# Antibody Fv designs against Orphan protein

The target, Orphan protein: MSYPKIIIYNEEIEIAHQQSDVDCFLYGISEHEQKNVRVLEESGTYHTLLGKACQPLSADELGVYVKHYLANEGQCCLSKIQQLSPQQAFDLLAIN

The starting Fv, numbered sequentially along each chain: VH: DVQLQESGPSLVKPSQTLSLTCSVTGDSITSNGYSWIRKFPGNRLEYMGFVDAEGGTYYNPSLKSRISITRDTSKNQYYLDLNSVTTEDTATYYCANTLDGYWGQGTLVTVSA VL: DIVLTQSPATLSVTPGNSVSLSCRASQSVSHFLHWYQQKSHESPRLLIKYAKVLNSGIPSRFSGSGSGTDFTLSINSVETEDFGMYFCQQSFSDISTFGGGTKLEIK

Computed backbone of the complex, before any changes:
């Protein structure tokens, strides 16, 4: 298993450093809805929880979701975050 | 790779406007933010301001209404205008992106009578 | 403004020894603290981003630690190419600020 990875469901995004972080993120998500979870690897590739390729977020979408996550974590002054590449998202979320 | 290059005059007289250009290659200035930073004699760095991907501008309050950052998206260039300069504005001026630590080579601007 | 205070101002070291450089912020900047190296007549070179993330192409003898207000850049087994100025920068606020720098010089 490769960590860290970014887990995405609807407009929620979170960095996972270990399997228990993934399990926590999935806890309230029904088995049916878990089909809509996307995983972003450090390589920049997107896949489902089952490992099948899936639709990437656009750079705009990734920027919006990371900005929302950081705002919820109490970061102010997020005006520099607009479009993000996968690598930029990992760098910004490197809290651990 | 993103590359940035500053250009403009190396000598400006007091009370004039300092005007610099940053040319960006390897990234679009409509995709990310770009900034101006200067280094004074004595190794003090000052962040002057930035322009975001949508053209919004953010300025260091210490520069108040003297600073203007503009851009030309068709040329992928952005610009610094610093009005009413004094000898205290003598510095090396850098352009840089806001997130990834890419800086231009820097251009020394001397303000002298 | 968020003031970044770097210490010591000058650090003399024999190549092969390890050093630590301090950066302290006047208020929390979370993990939005970056370390640069600048040698004479060169542009700043990003070493460490977001307190702890080693920038691409930077030797692994460089590392960063800290969060909030206290940050450290560590250089394990200093090499002769490491001498120069080191700056910290916060990006927590829209208008960044920089520390005053630490000069790393040969003992």
């Amino acid at each position: 298993m490769s960590y860290p990875k970014i887990i995405i469901y609807n407009e929620e995004i979170e960095i996972a450093h270990q399997q228990s972080d993934v399990d926590c993120f999935l806890y309230g998500i029904s088995e049916h809805e878990q089909k809509n979870v996307r995983v972003l690897e450090e390589s920049g590739t997107y896949h489902t929880l089952l490992g099948k390729a899936c639709q990437p977020l656009s750079a705009d979408e990734l920027g919006v979701y990371v900005k929302h996550y950081l705002a919820n974590e109490g970061q102010c002054c997020l005006s520099k975050i607009q479009q993000l590449s996968p690598q930029q998202a990992f760098d910004l979320l490197a809290i651990n | 790779d993103v590359q940035l290059q500053e250009s403009g005059p190396s000598l400006v007289k007091p009370s004039q406007t300092l005007s610099l250009t940053c040319s960006v290659t390897g990234d679009s200035i409509t995709s990310n933010g770009y900034s101006w930073i200067r280094k004074f004699p004595g190794n003090r760095l000052e962040y002057m301001g930035f322009v975001d991907a949508e053209g919004g501008t953010y300025y260091n309050p210490s520069l108040k209404s003297r600073i203007s950052i503009t851009r030309d998206t068709s040329k992928n260039q952005y610009y610094l205008d610093l009005n009413s300069v004094t000898t205290e504005d003598t510095a090396t001026y850098y352009c840089a992106n806001t997130l990834d630590g890419y800086w231009g080579q820097g251009t020394l601007v001397t303000v002298s009578a | 403004d968020i003031v970044l205070t770097q210490s010591p101002a000058t650090l003399s070291v024999t190549p092969g020894n390890s050093v630590s450089l301090s950066c302290r912020a006047s208020q929390s900047v979370s993990h939005f603290l970056h370390w640069y190296q600048q040698k004479s007549h060169e542009s700043p070179r990003l070493l460490i981003k977001y307190a702890k993330v080693l920038n691409s192409g930077i030797p692994s003898r460089f590392s960063g630690s800290g969060s909030g207000t206290d940050f450290t850049l560590s250089i394990n087994s200093v090499e002769t190419e490491d001498f120069g100025m080191y700056f910290c920068q916060q990006s927590f606020s829209d208008i960044s600020t920089f520390g005053g720098g630490t000069k790393l010089e040969i003992k």

The structures and binding outcomes described here are all computed predictions, not measurements.

## VH around target K80 and Q82

The first design, VH T98->D, is predicted to improve binding and becomes the best design so far. Both threonine and aspartate at this CDR-H3 position lie against target K80. The added negative charge plausibly suits the lysine, although no salt bridge is modelled. Elsewhere, VH N32 gains hydrogen bonds to the backbone of target Q82 and Q83, and VH G33 pairs with the K80 backbone, while some VL contacts with target Q75 and S79 disappear.

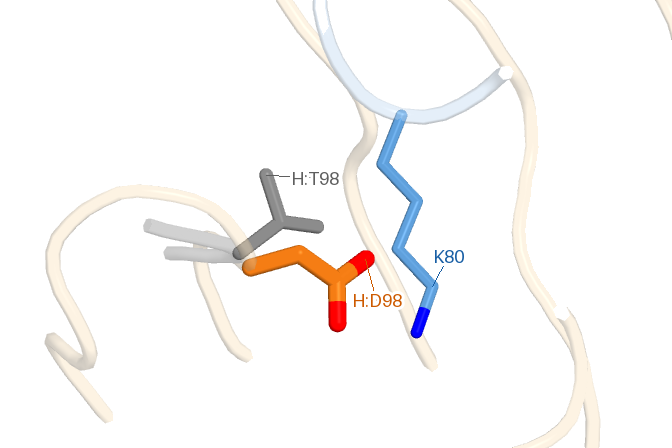
VH T98->D beside target K80, with the old side chain in gray, the new one in orange and the target in blue. Only one of the repeated predictions is pictured each time, with dashes for its possible hydrogen bonds; the text follows the consensus of the predictions, so the two can differ.

Combining VH A53->S with VL V53->I is predicted to impair binding, so neither is kept. The serine still meets target Q82, and the isoleucine still meets target D91. However, VH F50 and Y58 lose interactions with target S79, and VH L99 leaves target L84. The added bulk may shift the fit, but neither change can be singled out.

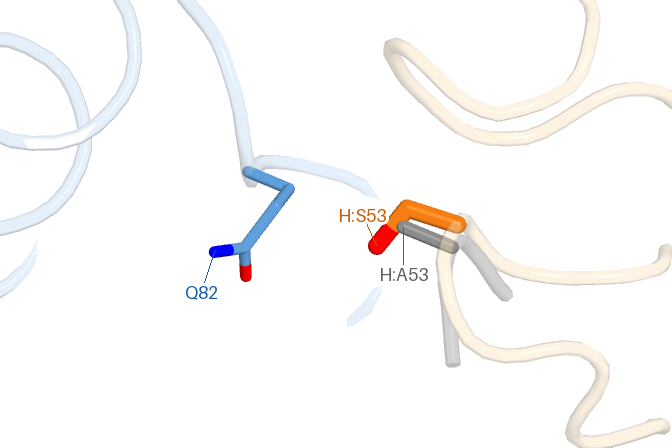
VH A53->S with target Q82.

VH F50->H, in CDR-H2, is also predicted to impair binding. The phenylalanine rests against target S79 and K80; histidine keeps the K80 contact and hydrogen-bonds to S79. That gain comes with the loss of the VH Y58 hydrogen bond to S79 and of the VH L99 contacts with target L84 and Q88, which may outweigh it.

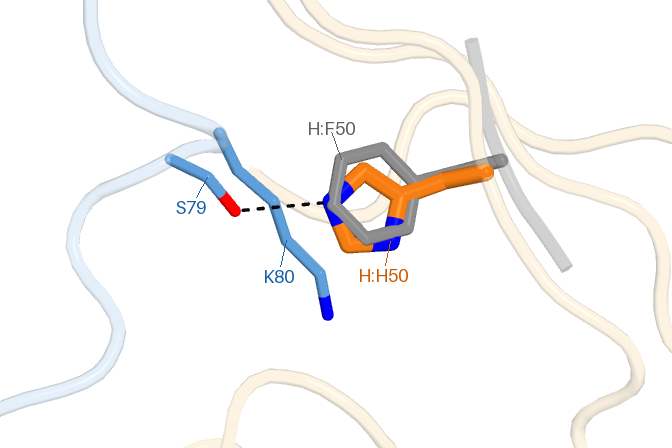
VH F50->H with target S79 and K80.

With VH D98->N, binding is predicted to be severely impaired. The aspartate lies against target K80, whereas the asparagine design cannot be placed reliably on the target. The side chains are nearly the same size, which suggests that charge matters here. Neutral threonine did support a modelled complex, however, so charge is unlikely to be the whole explanation.

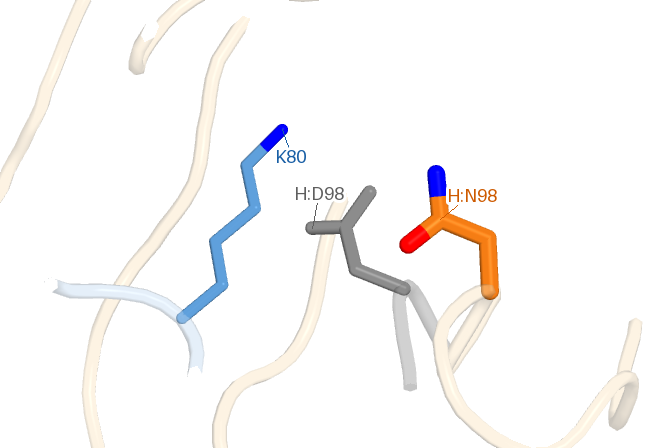
VH D98->N with target K80.

## CDR-L3 and CDR-H2 along the target loop

VL F92->G is predicted to improve binding, and this design becomes the best so far. The CDR-L3 phenylalanine touches target C76. Glycine gives up that contact but restores a backbone hydrogen bond to target Q75 seen in the starting design. Removing the ring may let the loop settle more comfortably against the target.

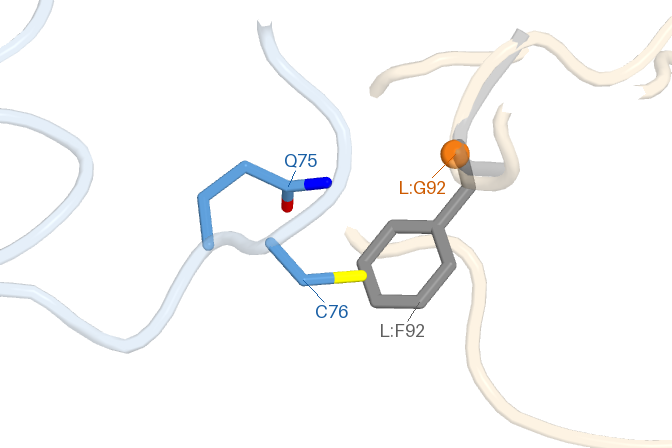
VL F92->G with target Q75 and C76.

For VH D52->G, the prediction is that binding is greatly impaired. Either residue only grazes target S79, so direct contacts do not explain the result. VH D98 gains a salt bridge to target K80, but hydrogen bonds from VH Y58 to target S79 and from VL G92 to target Q75 are lost, as is the VL F32 contact with target L92. The aspartate may help hold CDR-H2 in shape.

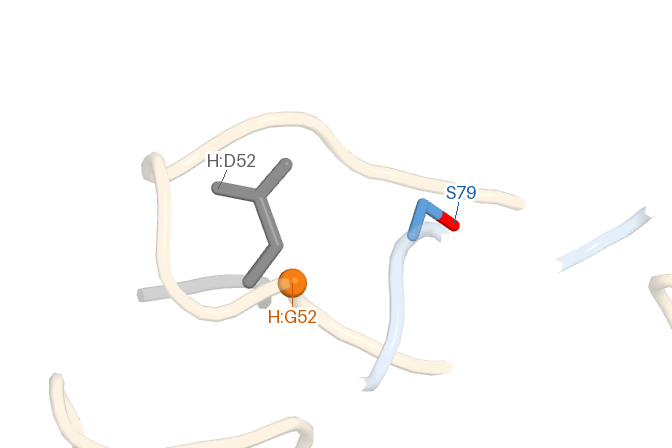
VH D52->G with target S79.

## CDR-L1 and CDR-H1

VL H31->I is predicted to impair binding sharply. This CDR-L1 histidine hydrogen-bonds to the backbone of target L92 and sits against A94, near the end of a target helix. The isoleucine design yields no dependable complex, perhaps because a hydrocarbon side chain cannot supply that bond.

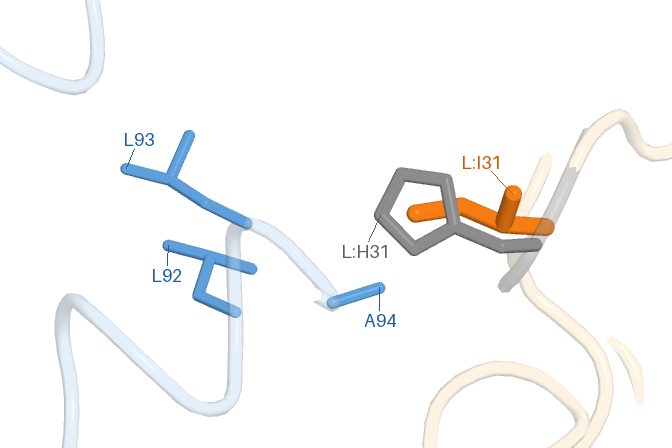
VL H31->I, overlaid on the earlier design's pose, with target L92, L93 and A94.

Lengthening a CDR-H1 side chain with VH N32->Q is predicted to impair binding substantially. Asparagine hydrogen-bonds to the backbone of target Q82 and Q83, whereas glutamine merely brushes target K80 and Q88. VH L99 also trades target L84 and Q88 for I81. The amide is unchanged, so its extra reach probably puts it out of register with the target backbone.

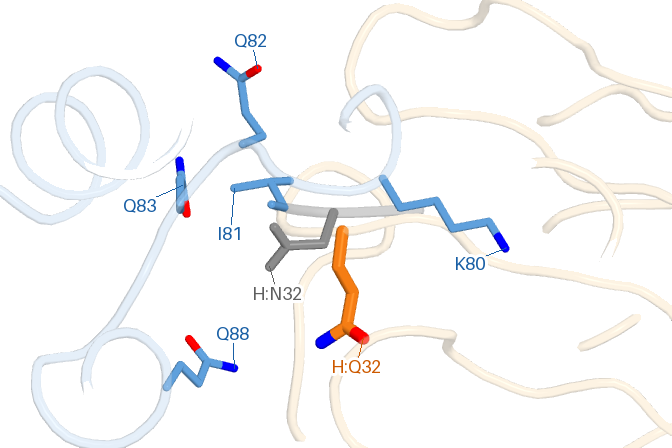
VH N32->Q with target K80, I81, Q82, Q83 and Q88.

Together, VH S31->N and VL S96->A are predicted to impair binding severely. In the best design so far, VH S31 makes a backbone-to-backbone hydrogen bond with target Q83, and VL S96 hydrogen-bonds to target K80. The new design has no trustworthy placement. Alanine removes a hydroxyl and asparagine could crowd CDR-H1, but their effects cannot be separated.

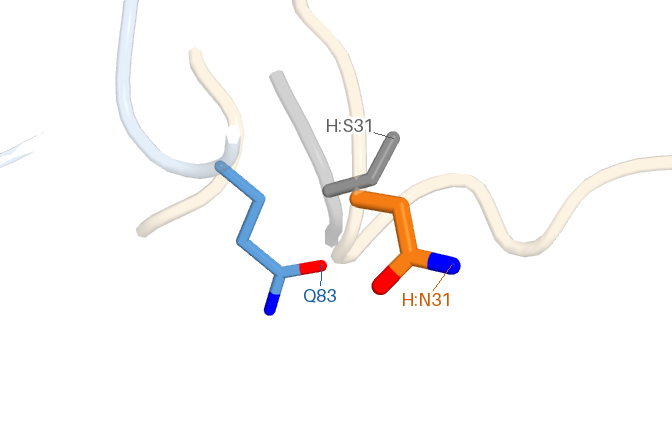
VH S31->N, overlaid on the earlier design's pose, with target Q83.

The pair VH S31->Y and VL F32->T is likewise predicted to impair binding greatly. Tyrosine adds bulk where the serine backbone meets target Q83, while threonine removes a ring that lies against target Q75 and L92. No reliable complex emerges, and either change could be responsible.

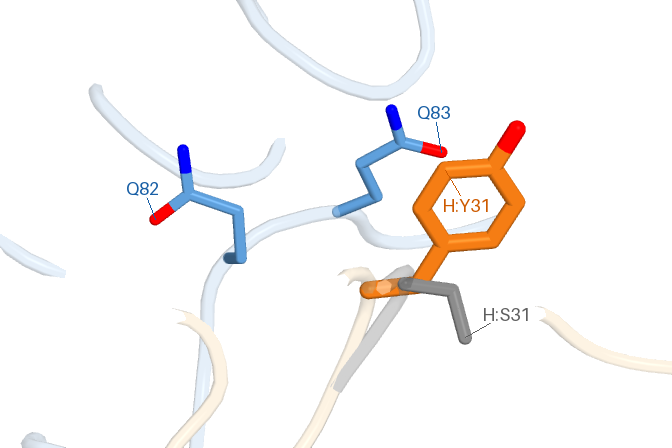
VH S31->Y with target Q82 and Q83.

VL H31->Y is predicted to impair binding heavily. Histidine reaches the backbone of target L92 and contacts A94, but with tyrosine the binding arrangement becomes uncertain. Tyrosine is aromatic and can donate a hydrogen bond, so this result and the isoleucine one suggest that the site depends on histidine's particular size and donor position.

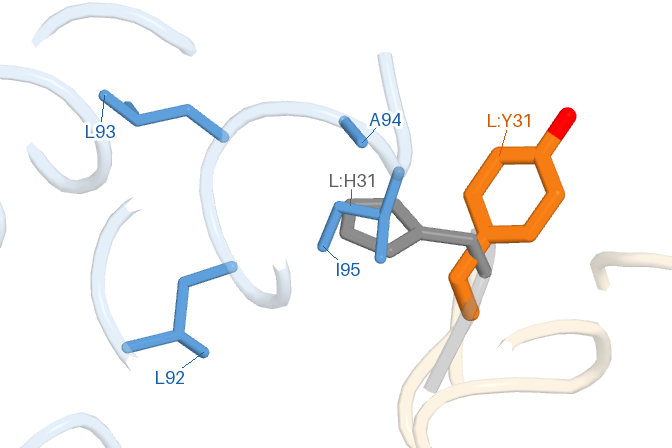
VL H31->Y with target L92, L93, A94 and I95.

## The loops surrounding target Q75 to L84

Adding a hydroxyl through VH F50->Y is predicted to impair binding markedly. Phenylalanine fits against target S79 and K80, while the tyrosine design cannot be positioned with confidence. There may be no room or bonding partner for a polar group at the tip of the ring.

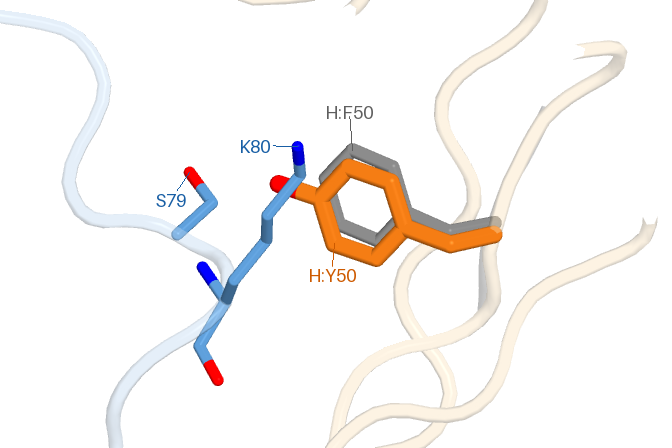
VH F50->Y, overlaid on the earlier design's pose, with target S79 and K80.

VH L99->I with VL S30->T is predicted to improve binding, and both are carried into the new best design so far. Isoleucine keeps leucine's hydrophobic contact with target L84 but not the one with Q88. Threonine hydrogen-bonds to target Q75, which serine hardly reached, while VL G92 loses its bond to Q75. VL F32 gains contact with target L78, and VL K52 hydrogen-bonds to the backbone of target A94. A closer VL fit may explain the gain, though neither change can be credited alone.

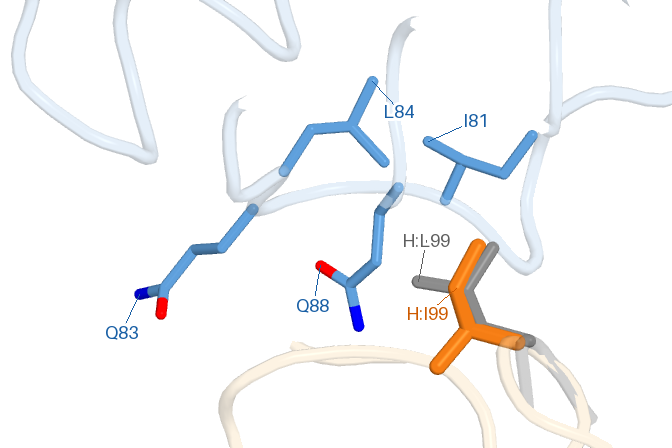
VH L99->I with target I81, Q83, L84 and Q88.

VL D94->L is predicted to impair binding drastically. The CDR-L3 aspartate lies against target C77 and hydrogen-bonds to K80 through a backbone group. With leucine, no credible complex is found. Losing a negative charge near the lysine, or disturbing the loop's shape, could account for this.

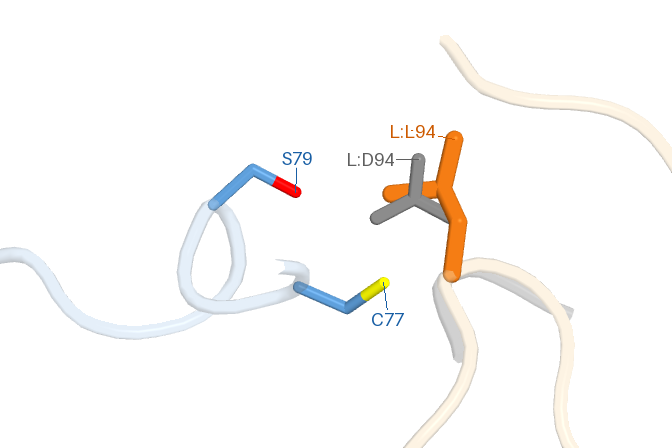
VL D94->L with target C77 and S79.

Making VH F50->D and VH D98->Y together is predicted to leave binding essentially unchanged, and the pair is not adopted. VH D50 loses phenylalanine's contact with target S79 but forms a salt bridge with K80. VH Y98 keeps the K80 contact and adds target I81. VH Y47 gains a hydrogen bond to K80 as VL S96 loses one. The acid and the ring effectively trade places, suggesting that K80 can accept its acidic neighbour from either position.

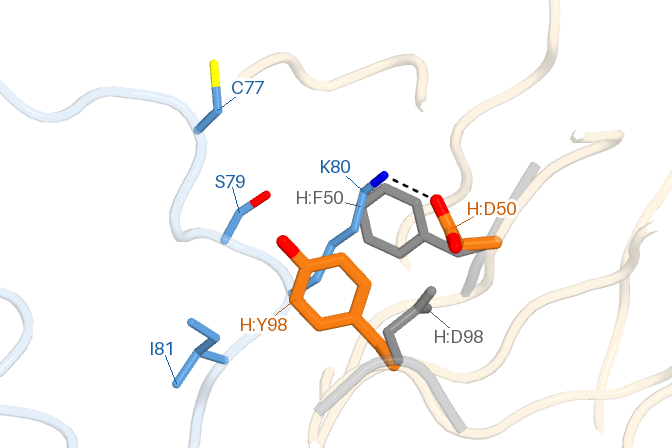
VH F50->D and VH D98->Y with target C77, S79, K80 and I81.

VH A53->G makes little predicted difference to binding, so alanine stays. Its contact with target Q82 gives way to a backbone hydrogen bond to the same residue, and VH E54 now touches Q82 as well. These gains may roughly offset the missing methyl group.

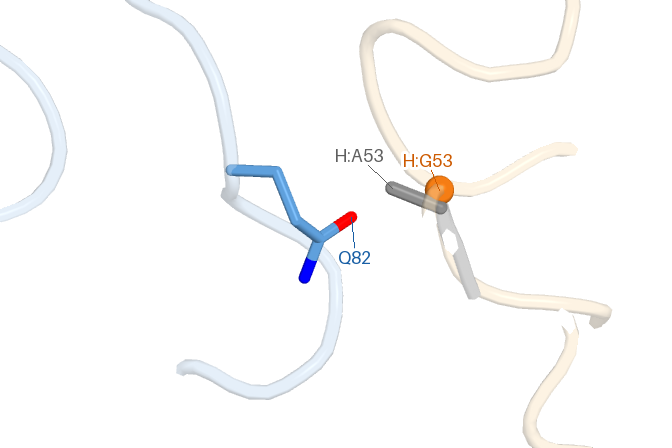
VH A53->G with target Q82.

With VL S93->Q, binding is predicted to be strongly impaired. Serine makes only glancing contact with target C77 and K80, yet the glutamine design has no dependable placement. Such slight contacts do not explain the result; the longer side chain may crowd the interface or distort CDR-L3.

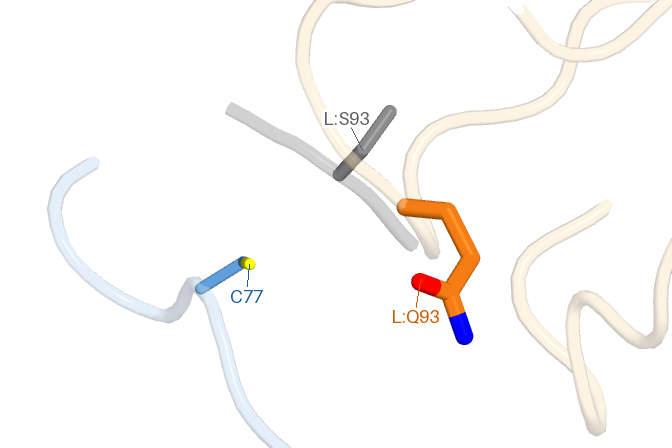
VL S93->Q, overlaid on the earlier design's pose, with target C77.

Pairing VH F50->I with VH A53->R is predicted to impair binding severely. Isoleucine removes the flat ring against target S79 and K80, and arginine puts a long, charged side chain where alanine meets target Q82. The resulting complex is too uncertain to interpret, and either change or both could be the cause.

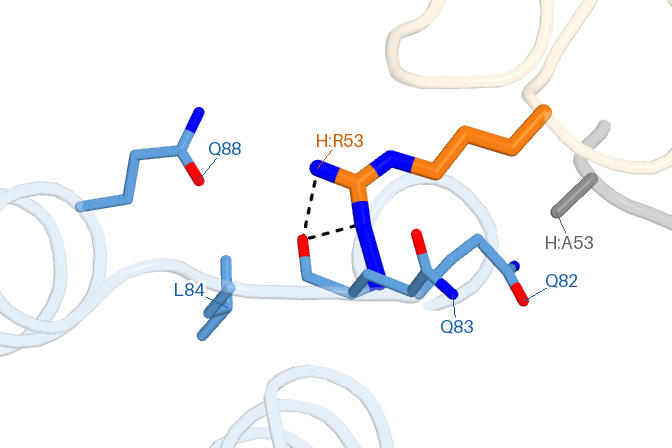
VH A53->R with target Q82, Q83, L84 and Q88.

## The interface as a whole

The best design overall carries VH T98->D, VH L99->I, VL S30->T and VL F92->G. It is predicted to improve binding greatly over the starting design, and its interface is modelled with confidence.

Its sequence: VH: DVQLQESGPSLVKPSQTLSLTCSVTGDSITSNGYSWIRKFPGNRLEYMGFVDAEGGTYYNPSLKSRISITRDTSKNQYYLDLNSVTTEDTATYYCANDIDGYWGQGTLVTVSA VL: DIVLTQSPATLSVTPGNSVSLSCRASQSVTHFLHWYQQKSHESPRLLIKYAKVLNSGIPSRFSGSGSGTDFTLSINSVETEDFGMYFCQQSGSDISTFGGGTKLEIK

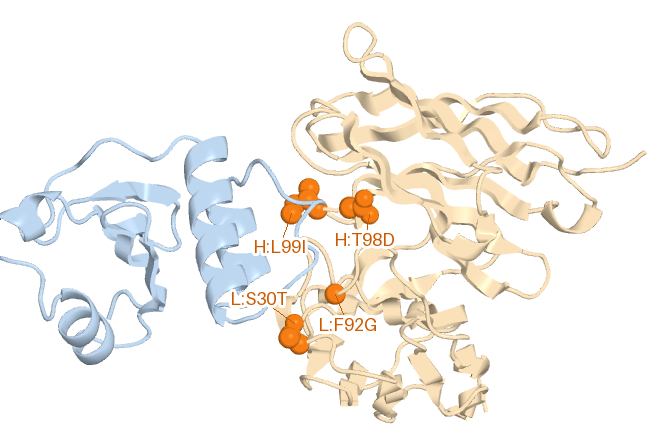
The final complex, with the target in pale blue, the Fv in pale orange and side chains that differ from the start as orange spheres.

The predictions favor a binder that surrounds target K80 with an acid and aromatic rings. VH D98, F50 and Y47 provide these, supported by hydrogen bonds from VH G33, VL D94 and VL S96, while VH Y58 engages neighbouring target S79. Exchanging the acid and ring between VH 98 and 50 is tolerated, but gives no clear predicted gain.

Along the rest of the target loop, the predictions favor asparagine at VH 32 for the Q82 and Q83 backbone, alanine or glycine at VH 53 beside Q82, and a hydrophobic residue at VH 99 against L84. Near target Q75, glycine is favored at VL 92, as is threonine at VL 30 when paired with VH I99.

At the target helix, the predictions favor histidine at VL 31 for the L92 backbone. The model also retains VL F32 and Y50 against L92, a salt bridge from VL K49 to target D91, and hydrogen bonds from VH D100 to target Q88 and from VL K52 to the target A94 backbone, although none of these binder residues is changed on its own.

The predictions argue against lengthening VH N32 or VL S93, replacing VL H31 with isoleucine or tyrosine, and putting histidine or tyrosine at VH 50. They also disfavor removing the acid at VH 52 or VL 94, or converting VH D98 to its amide. Even a residue that scarcely contacts this target can be important to predicted binding.